The starting design was a 76-residue minibinder modelled against a CheW-like domain-containing protein from Gemmatimonadota, with its first helix and the face of its sheet lying on the target.

Target sequence: MSDARVVRLLVFRVGQLVCAAEADRVREILPRLAPTRIPGAPPVVAGLMNVRGTLVTVVEGWRALRQPPPPAEAGEGAGGSGTTVLLEVDGGKKVLGFTVDEVVDLLSVGGEALERRQALPGIDPTLVRAVGRRAGQLFVVLDTDALLTPILSS

Starting binder: GEVELSEEERELFERVKPVFEKFAKENNFELVSVKPRILKGKKVIEAIFRNKEDPDPSRYQILYEDLGGYALKLNV

The two are predicted to dock like this:
Amino acid sequence: MSDARVVRLLVFRVGQLVCAAEADRVREILPRLAPTRIPGAPPVVAGLMNVRGTLVTVVEGWRALRQPPPPAEAGEGAGGSGTTVLLEVDGGKKVLGFTVDEVVDLLSVGGEALERRQALPGIDPTLVRAVGRRAGQLFVVLDTDALLTPILSS
Amino acid sequence: GEVELSEEERELFERVKPVFEKFAKENNFELVSVKPRILKGKKVIEAIFRNKEDPDPSRYQILYEDLGGYALKLNV
């Protein structure tokens, strides 16, 4: 009857949007570092990073989710606001960096606590896997493959 | 085969190549090759990197950048 499986979620904020990704898709959480920009790349691609010998393409989360940019004053020289979340895509065969403004929490919820109806303003419904609540605040569980596949494919 | 590039495509390739060379040097990669290719009917820059510290000498990491527009398609 109910979904008995516990879902582990990394909750994070990008602009005004409180989102989550399944923790099984998160390989690592890094401080925001300056990737190497690639000439000709679209603005949503922040650039390349080396993560212990692995090339990682970094996606600007605020651009990908059409959110306001993070405050420059808060981030620059203030001890590094923002975080890069390494996300597995393509069945774990590829890893991308995805910048977020802040990592909020790591939650374990029962699947029945997540609602699949997805009429939320401010986000493309095709990117919404489910909606949940944390301390009374709504958050969106992102379909990370839907979000990131267009950036990866030709 | 040899890939013919327009003036704009060649200019982009010439801007990108030194960036990949510098990145490889700074990050202890060997840049095995960087060249234009046709992939699925599109002109791309193919860059092949090898981590010099990787114990598997045959493991490569390949990056593609689309030359035909302003979109970047990365496949590592």
């Amino acid at each position: 009857m109910s979904d008995a499986r516990v879902v582990r979620l990394l909750v994070f904020r990008v602009g005004q949007l409180v989102c989550a990704a399944e923790a099984d898709r998160v390989r690592e959480i890094l401080p925001r570092l300056a990737p190497t920009r690639i000439p000709g790349a679209p603005p949503v691609v922040a650039g390349l990073m080396n993560v212990r010998g692995t090339l990682v393409t970094v996606v600007e989360g605020w651009r990908a989710l059409r959110q306001p940019p993070p405050p420059a004053e808060a981030g620059e020289g203030a001890g590094g606001s923002g975080t890069t979340v390494l996300l597995e895509v393509d069945g774990g065969k590829k890893v991308l960096g995805f910048t977020v403004d802040e990592v909020v929490d790591l939650l374990s919820v029962g699947g029945e606590a997540l609602e699949r109806r997805q009429a939320l303003p401010g986000i493309d419904p095709t990117l919404v896997r489910a909606v949940g609540r944390r301390a009374g605040q709504l958050f969106v569980v992102l379909d990370t493959d839907a979000l990131l596949t267009p950036i990866l494919s030709s | 085969g040899e890939v013919e590039l327009s003036e704009e495509e060649r200019e982009l390739f010439e801007r990108v190549k030194p960036v990949f060379e510098k990145f490889a040097k700074e990050n202890n990669f060997e840049l095995v090759s960087v060249k234009p290719r046709i992939l699925k009917g599109k002109k791309v820059i193919e860059a092949i990197f090898r981590n010099k510290e990787d114990p598997d000498p045959s493991r490569y990491q390949i990056l593609y950048e689309d030359l035909g527009g302003y979109a970047l398609k990365l496949n590592v």

The binder's helix ran along the target's loop at Ile38 and Pro39. Binder residues Phe23, Phe29, Phe49 and Gln61 gathered around the target's Leu55, while the binder's tail reached the target's C-terminus. All structures and binding outcomes here came from computed predictions, not measurements. Throughout, substituted residues belong to the binder, and the residues they touch belong to the target.

## Candidate 1

The first candidate carried Phe23→Ser + Lys40→Asn + Phe49→Ile + Gln61→Phe. Phe23 had covered Thr36, Leu48, Met49, Asn50 and Leu55, and Lys40 had grazed Ser154. Phe49 and Gln61 had rested on Leu55, with Gln61 also hydrogen-bonding to the backbone of Gly53 and Leu55.

For this binder, the set was predicted to hinder binding severely. No reliable pose emerged, plausibly because so much of the cluster around Leu55 changed at once.

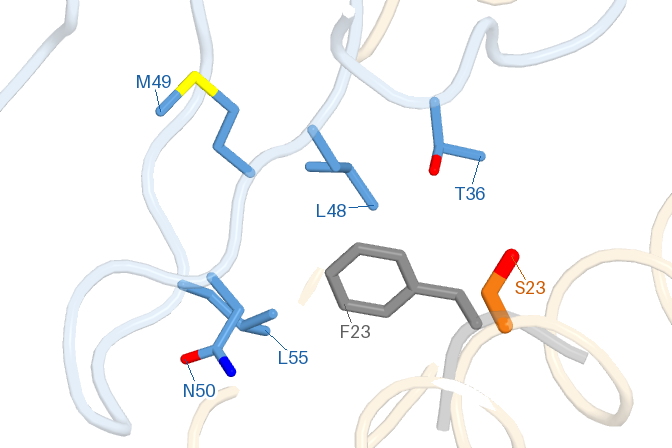
Phe23→Ser is overlaid on the earlier pose near target Leu48, Asn50 and Leu55, with the old side chain gray, the new one orange and target residues blue. These views use one predicted model apiece and draw its polar contacts as dashes; the text counts only contacts that most of the models share.

## Candidate 2

In Arg15→Glu + Tyr60→Lys + Ala71→Pro, Arg15 had lain against Pro39, Tyr60 had lacked a steady partner, and Ala71 had brushed Pro42.

These substitutions yielded a tighter predicted binder, which became the incumbent. Glu15 still met Pro39, Lys60 stayed free, Pro71 packed against Ser154, and the binder's Glu65 gained a hydrogen bond to Ala41's backbone. Proline may have stiffened its loop, though its contribution was not isolated.

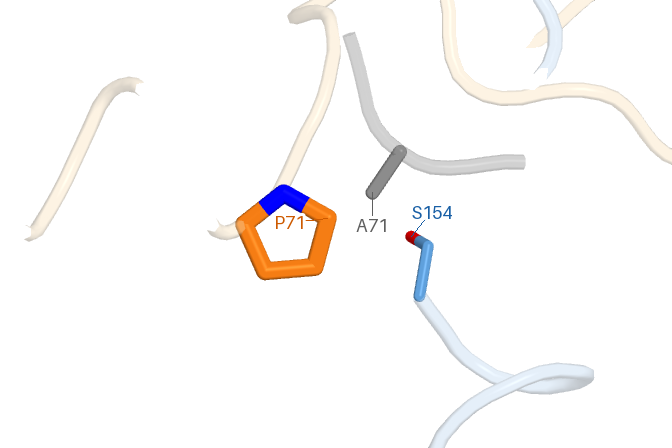
Ala71→Pro is shown beside target Ser154.

## Candidate 3

Phe49→Tyr + Leu63→Gln + Asp66→Trp altered the sheet, where Phe49 had contacted Leu55, Leu63 had contacted Leu48, and Asp66 had skimmed Ser154.

Binding-wise, the variant was predicted to be badly impaired, and it found no dependable placement. Polar groups facing two target leucines probably paid for shedding water without gaining partners.

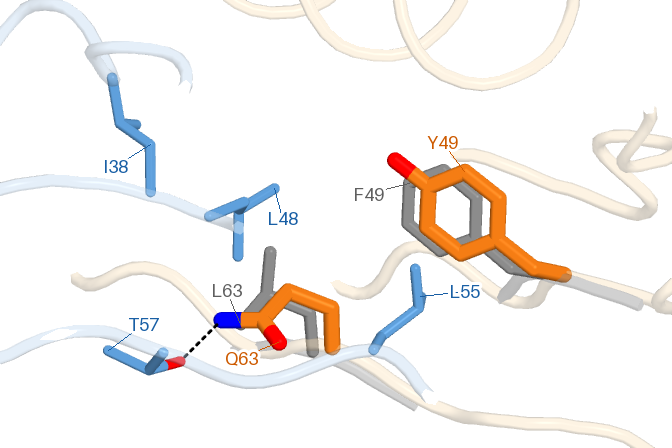
Leu63→Gln and Phe49→Tyr are shown with target Leu48 and Leu55.

## Candidate 4

Next came Asn51→Asp + Arg59→Tyr + Gln61→Asn + Tyr70→Lys. Asn51 had touched Gly53, Arg59 had been free, Gln61 had held its backbone bonds, and Tyr70 had covered Ala41, Pro42 and Pro43.

The combination was expected to hinder binding greatly. The pose shifted, Asn61 only grazed Leu55, and the other new residues had no steady contacts. Losing both the glutamine's bonds and the ring against the prolines likely loosened separate patches.

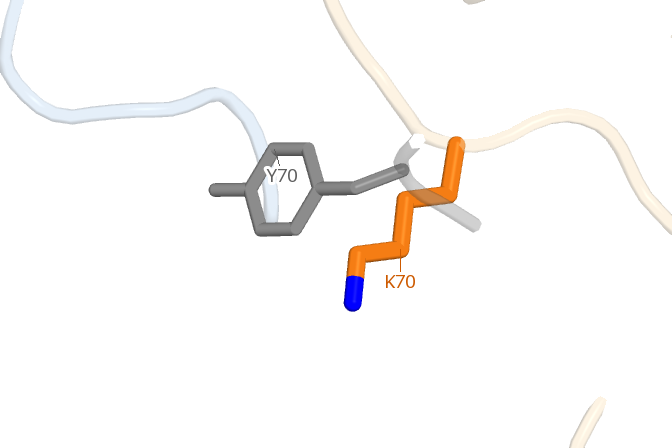
Tyr70→Lys is shown with no target residue close enough to draw.

## Candidate 5

Leu12→Phe + Glu15→Leu + Gln61→Ser + Tyr70→Ile replaced contacts with Pro39 and Gly40 (Leu12), Pro39 (Glu15), Gly53 and Leu55 (Gln61), and Ala41 through Pro43 (Tyr70).

The result was a much looser predicted binder with no settled pose. Serine was perhaps too short to reach the backbone that glutamine had bonded.

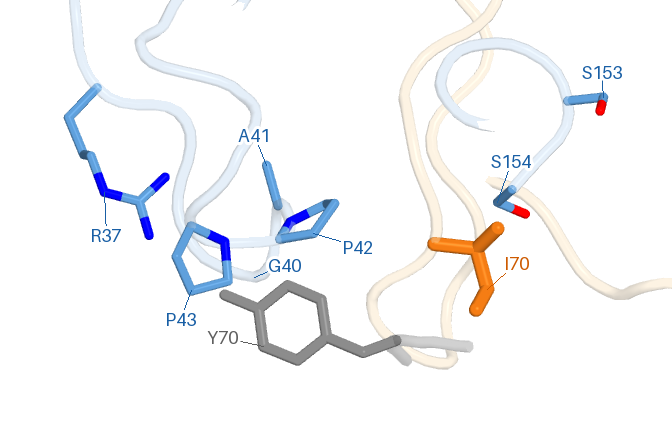
Tyr70→Ile is overlaid on the earlier pose near target Ala41, Pro42 and Pro43.

## Candidate 6

Before Leu12→Asn + Asn27→Pro + Asp66→Gly, Leu12 had leaned on Pro39 and Gly40, Asn27 had hydrogen-bonded to Asn50, and Asp66 had brushed Ser154.

Modelled binding was sharply impaired, and the docking was uncertain. Proline could not supply that hydrogen bond and may have distorted the helix, while glycine tends to destabilize strands.

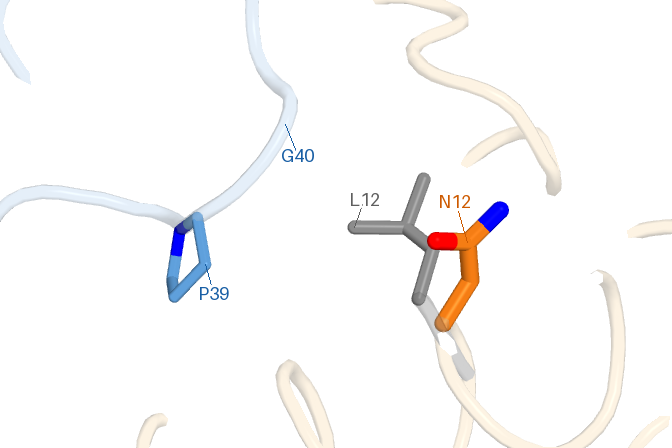
Leu12→Asn is shown beside target Pro39 and Gly40.

## Candidate 7

This candidate combined Val16→Ala + Phe23→Tyr + Glu65→Gln + Pro71→Asn. Val16 had packed against Pro39, Phe23 against the patch around Leu48 and Leu55, and Pro71 against Ser154. Glu65 had bonded to Ala41's backbone.

For this binder, the changes were predicted to hinder binding strongly. Tyr23 hydrogen-bonded to the backbone of Met49 and Asn50, and Gln65 to that of Pro39, but Ala16 and Asn71 made only glancing contacts. The polar gains apparently did not repay the lost packing.

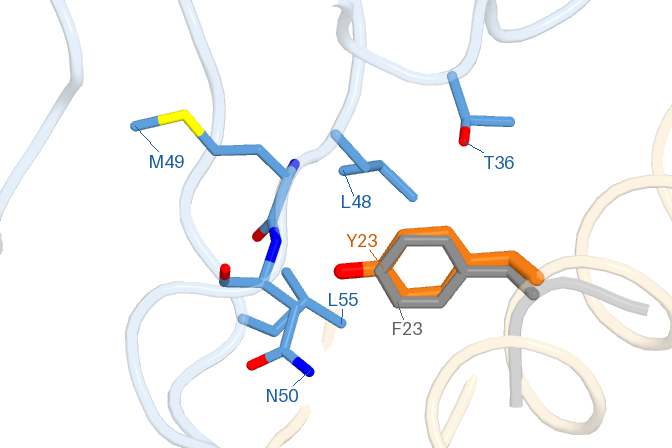
Phe23→Tyr is shown with target Leu48, Met49, Asn50 and Leu55.

## Candidate 8

In Glu15→Ser + Asn51→Val + Glu65→Ser + Tyr70→His, the outgoing residues had met Pro39, Gly53, Ala41's backbone and the Ala41–Pro43 stretch, respectively.

They gave way to a far looser predicted binder. Val51 kept Gly53, but Ser15, Ser65 and His70 scarcely reached the target, suggesting that smaller side chains left its proline-rich loop poorly covered.

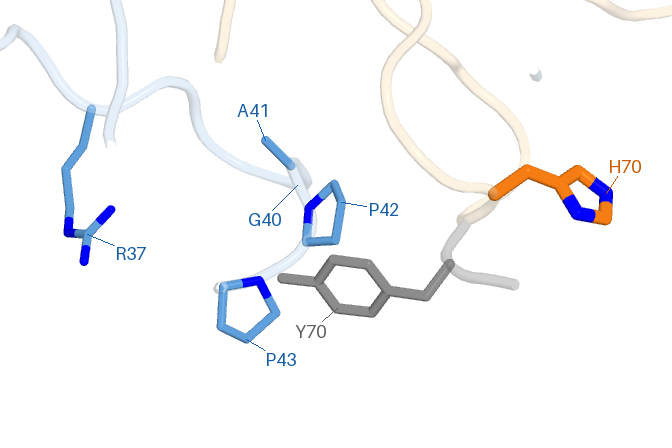
Tyr70→His is shown near target Ala41, Pro42 and Pro43.

## Candidate 9

The next set was Glu15→Arg + Leu39→His + Glu65→Met + Leu72→Asn. Glu15 had touched Pro39 and Glu65 had bonded to Ala41's backbone, whereas neither leucine had a steady contact in the incumbent.

Binding-wise, this variant was predicted to be improved, and it became the incumbent. In a shifted pose, Met65 packed against Ile38, Gly40 and Ala41, Arg15 met Pro39, Asn72 brushed the same loop, and His39 stayed free. The binder's Asp66 gained a hydrogen bond to Ser153. Flexible, nonpolar methionine plausibly suited the loop, although it was never tested alone.

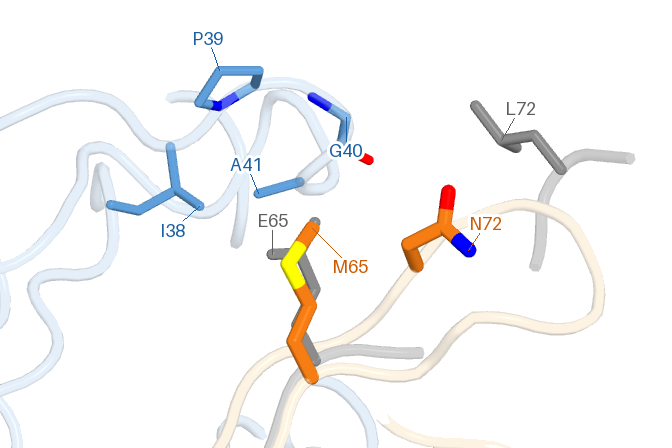
Glu65→Met and Leu72→Asn are shown with target Ile38 through Ala41.

## Candidate 10

Arg15→Ile + Phe23→Tyr + Lys42→Leu + Leu74→Thr followed. Arg15 had rested on Pro39, Phe23 had filled its usual patch, Lys42 had skimmed Ser153 and Ser154, and Leu74 had shared a backbone hydrogen bond with Ser153.

The set was computed to hinder binding heavily. Ile15 kept Pro39 and Tyr23 again bonded to the target backbone, but the pose moved and Leu42 and Thr74 lost contact. Release of the target's C-terminal segment may explain the drop.

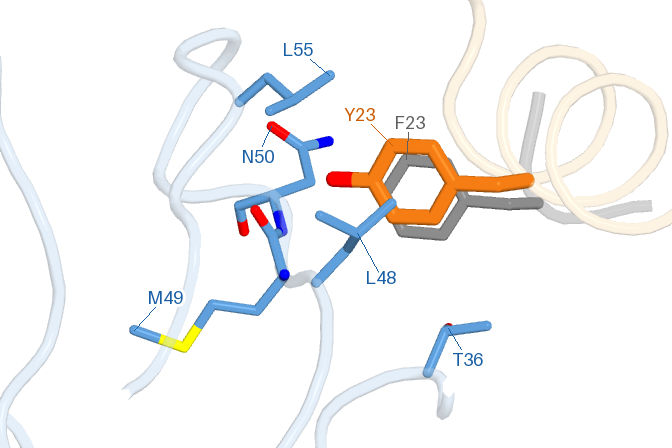
Phe23→Tyr is shown among target Thr36, Leu48, Met49, Asn50 and Leu55.

## Candidate 11

With Leu12→Lys + Val19→Leu + Pro71→Glu, the old contacts were a light touch on Pro39 and Gly40, packing on Pro39, and packing on Pro42, respectively.

This yielded a much looser binder in the prediction. Lys12 bonded to Gly40's backbone and Leu19 reached Ile38 and Pro39, but Glu71 lost contact, and the binder's Arg15 and Val16 left Pro39. The larger leucine may have displaced the helix.

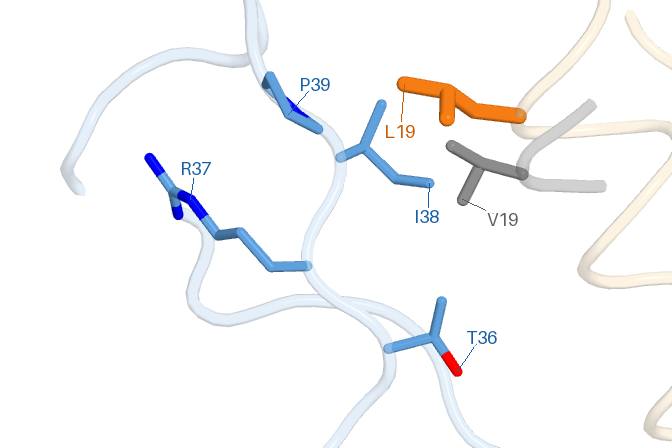
Val19→Leu is shown beside target Ile38 and Pro39.

## Candidate 12

Here the substitutions were Asn51→Asp + Gln61→Asn + Pro71→Ile + Asn75→Lys. Asn51 had grazed Gly53, Gln61 had bonded to Gly53 and Leu55, and Pro71 had met Pro42. Asn75 had contacted Lys94, Leu152 and Ser153, bonding to the last one's backbone.

Predicted binding was severely impaired. Asn61 preserved the backbone bonds and Asp51 packed against Gly53, but the pose shifted, Ile71 made only faint contacts, and Lys75 disengaged. The tail seemed the likelier problem, perhaps through repulsion from the target's Lys94.

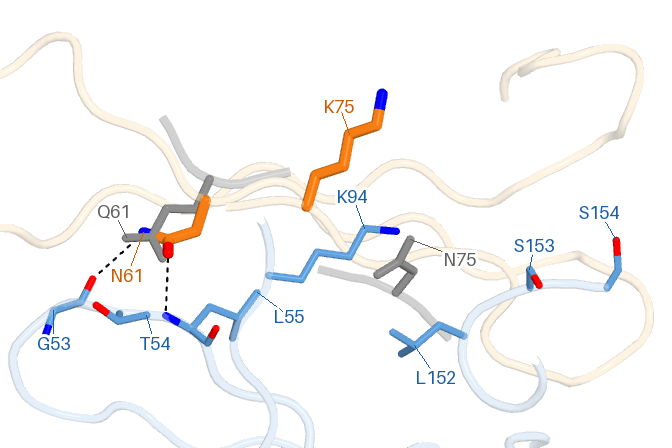
Gln61→Asn and Asn75→Lys are shown with target Gly53, Leu55, Lys94 and Ser153.

## Candidate 13

In Leu12→Asp + Phe20→Tyr + Phe29→Leu, Leu12 had brushed Pro39 and Gly40, Phe20 had lain on Ile38, and Phe29 had spanned Asn50, Gly53 and Leu55.

For this binder, the trio was expected to hinder binding greatly. Asp12 lost contact and Tyr20 kept Ile38, while Leu29 only skimmed Asn50 and Leu55. Leucine probably lacked the ring's breadth.

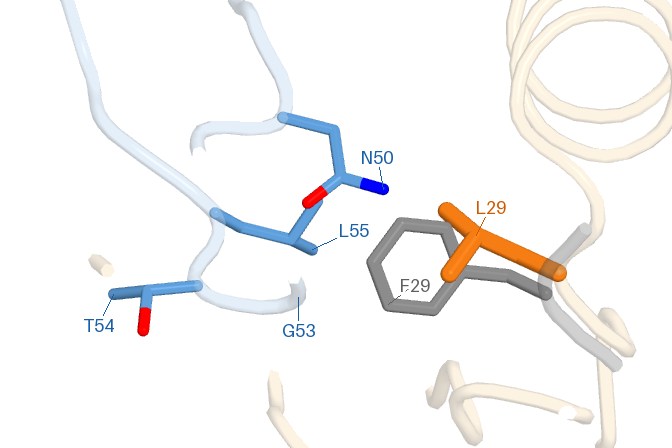
Phe29→Leu is shown with target Asn50, Gly53 and Leu55.

## Candidate 14

Phe49→Val + Gln61→Leu + Asn72→Tyr + Lys73→Ile changed both sheet and tail. Phe49 and Gln61 had engaged Leu55, and Asn72 had grazed Gly40 through Pro42. Lys73 had bonded to Pro150's backbone while lying along Ile151 through Ser153.

The outcome was a far looser modelled binder in a shifted pose. Val49 scarcely reached Leu55, Leu61 touched it without hydrogen bonds, Tyr72 moved to Leu152 and Ser153, and Ile73 to Thr57. Nonpolar packing seemingly could not replace the lost bonds.

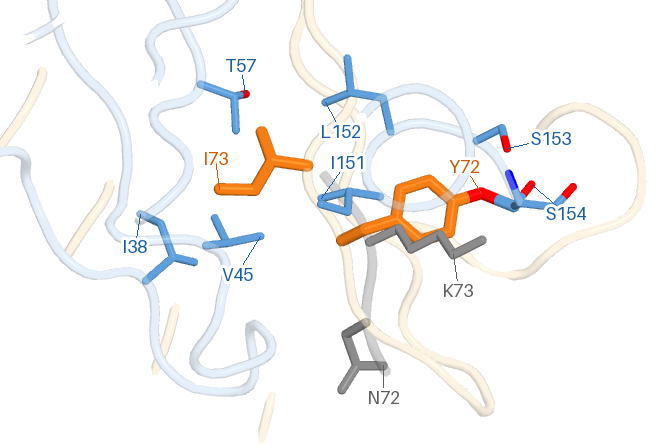
Lys73→Ile and Asn72→Tyr are shown with target Thr57, Leu152 and Ser153.

## Candidate 15

Before Phe29→Leu + Met65→Phe + Asp66→Thr + Asn72→Ser, Phe29 had covered Asn50, Gly53 and Leu55, and Met65 had covered Ile38, Gly40 and Ala41. Asp66 had bonded to Ser153, and Asn72 had brushed Gly40 through Pro42.

Binding-wise, the variant was predicted to be greatly impaired. The pose moved, Leu29 kept only Leu55, Phe65 kept only Ile38, and Thr66 and Ser72 had no steady partners. A rigid ring may have followed the loop less closely than methionine.

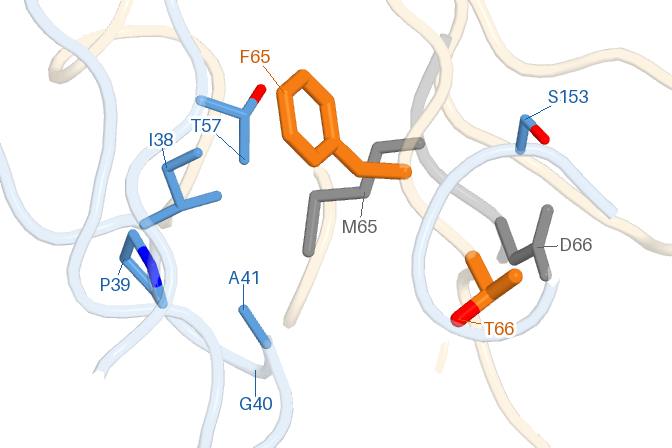
Met65→Phe and Asp66→Thr are shown with target Ile38, Gly40, Ala41 and Ser153.

## Candidate 16

Phe23→Tyr + Gln61→Val + Val76→Asp replaced three residues that had all packed against Leu55, including the backbone-bonding glutamine.

Together they were predicted to hinder binding severely, leaving no trustworthy pose. Putting a charge beside that leucine while removing hydrogen bonds was probably costly.

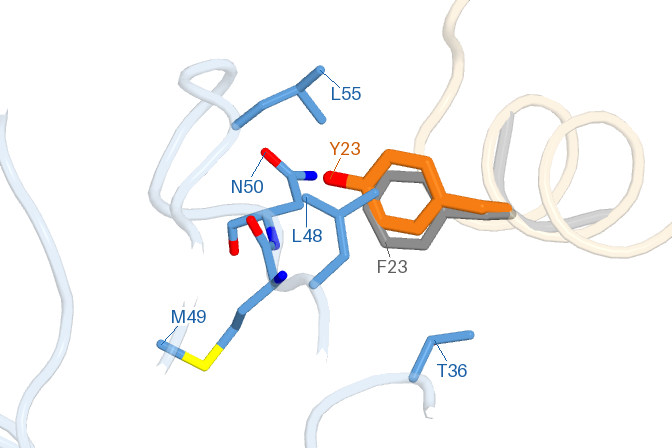
Phe23→Tyr is overlaid on the earlier pose near target Leu48, Asn50 and Leu55.

## Candidate 17

In Phe20→Ser + Phe23→Leu + Asn75→Leu, Phe20 had contacted Ile38, Phe23 its broad patch, and Asn75 the group of Lys94, Leu152 and Ser153.

These substitutions yielded a much looser predicted binder. Ser20 lost contact, Leu23 retained only Thr36 and Leu55, and Leu75 just grazed Leu152. Removing both rings likely left the helix's contact face underfilled.

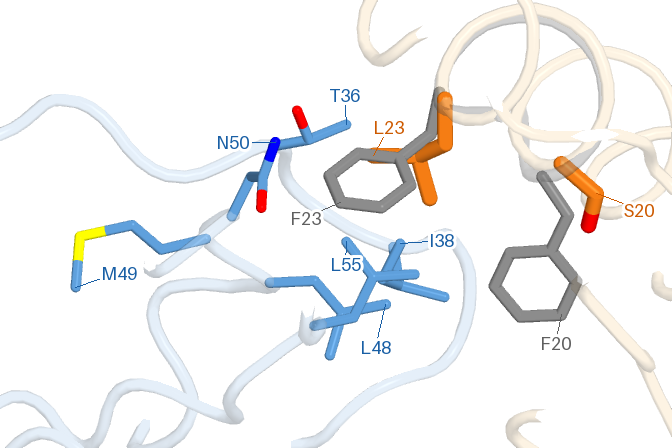
Phe23→Leu and Phe20→Ser are shown with target Thr36, Ile38, Leu48 and Leu55.

## What the target wanted

Candidate 9 was the best overall, with a confidently modelled interface and far better predicted binding than the start. It carried Leu39→His + Tyr60→Lys + Glu65→Met + Ala71→Pro + Leu72→Asn, with Arg15 restored.

Final binder: GEVELSEEERELFERVKPVFEKFAKENNFELVSVKPRIHKGKKVIEAIFRNKEDPDPSRKQILYMDLGGYPNKLNV

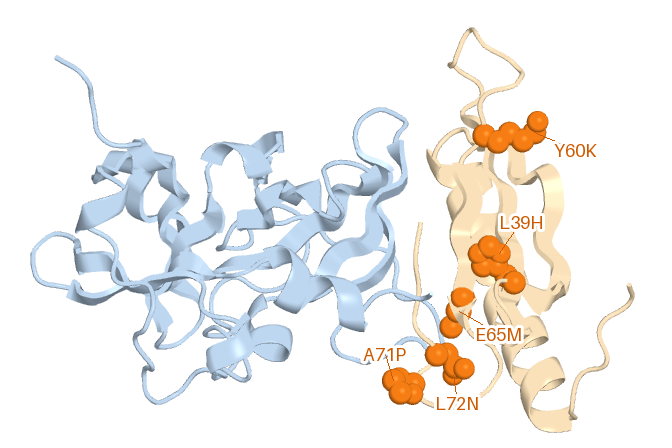
The final complex is shown with the target pale blue, the binder pale orange and side chains differing from the start as orange spheres.

Because substitutions always came in groups, each positional preference remained an inference. Around the target's Leu48, Asn50 and Leu55, the predictions favored phenylalanines at binder positions 23, 29 and 49, nonpolar Leu63 and Val76, and hydrogen bonds from Asn27 and Gln61. Along the target's Ile38–Pro42 loop, they favored compact valines at 16 and 19, Phe20, flexible Met65 and Pro71, while position 15 accepted either charge. At the target's C-terminus, they favored hydrogen bonds from the binder's Asp66, Lys73, Asn75 and the Leu74 backbone.

The predictions disfavored designs that shrank the aromatic residues or added hydroxyls to them, replaced Gln61, put polar groups against the target's leucines, or loosened the tail's hold on the target's Ser153.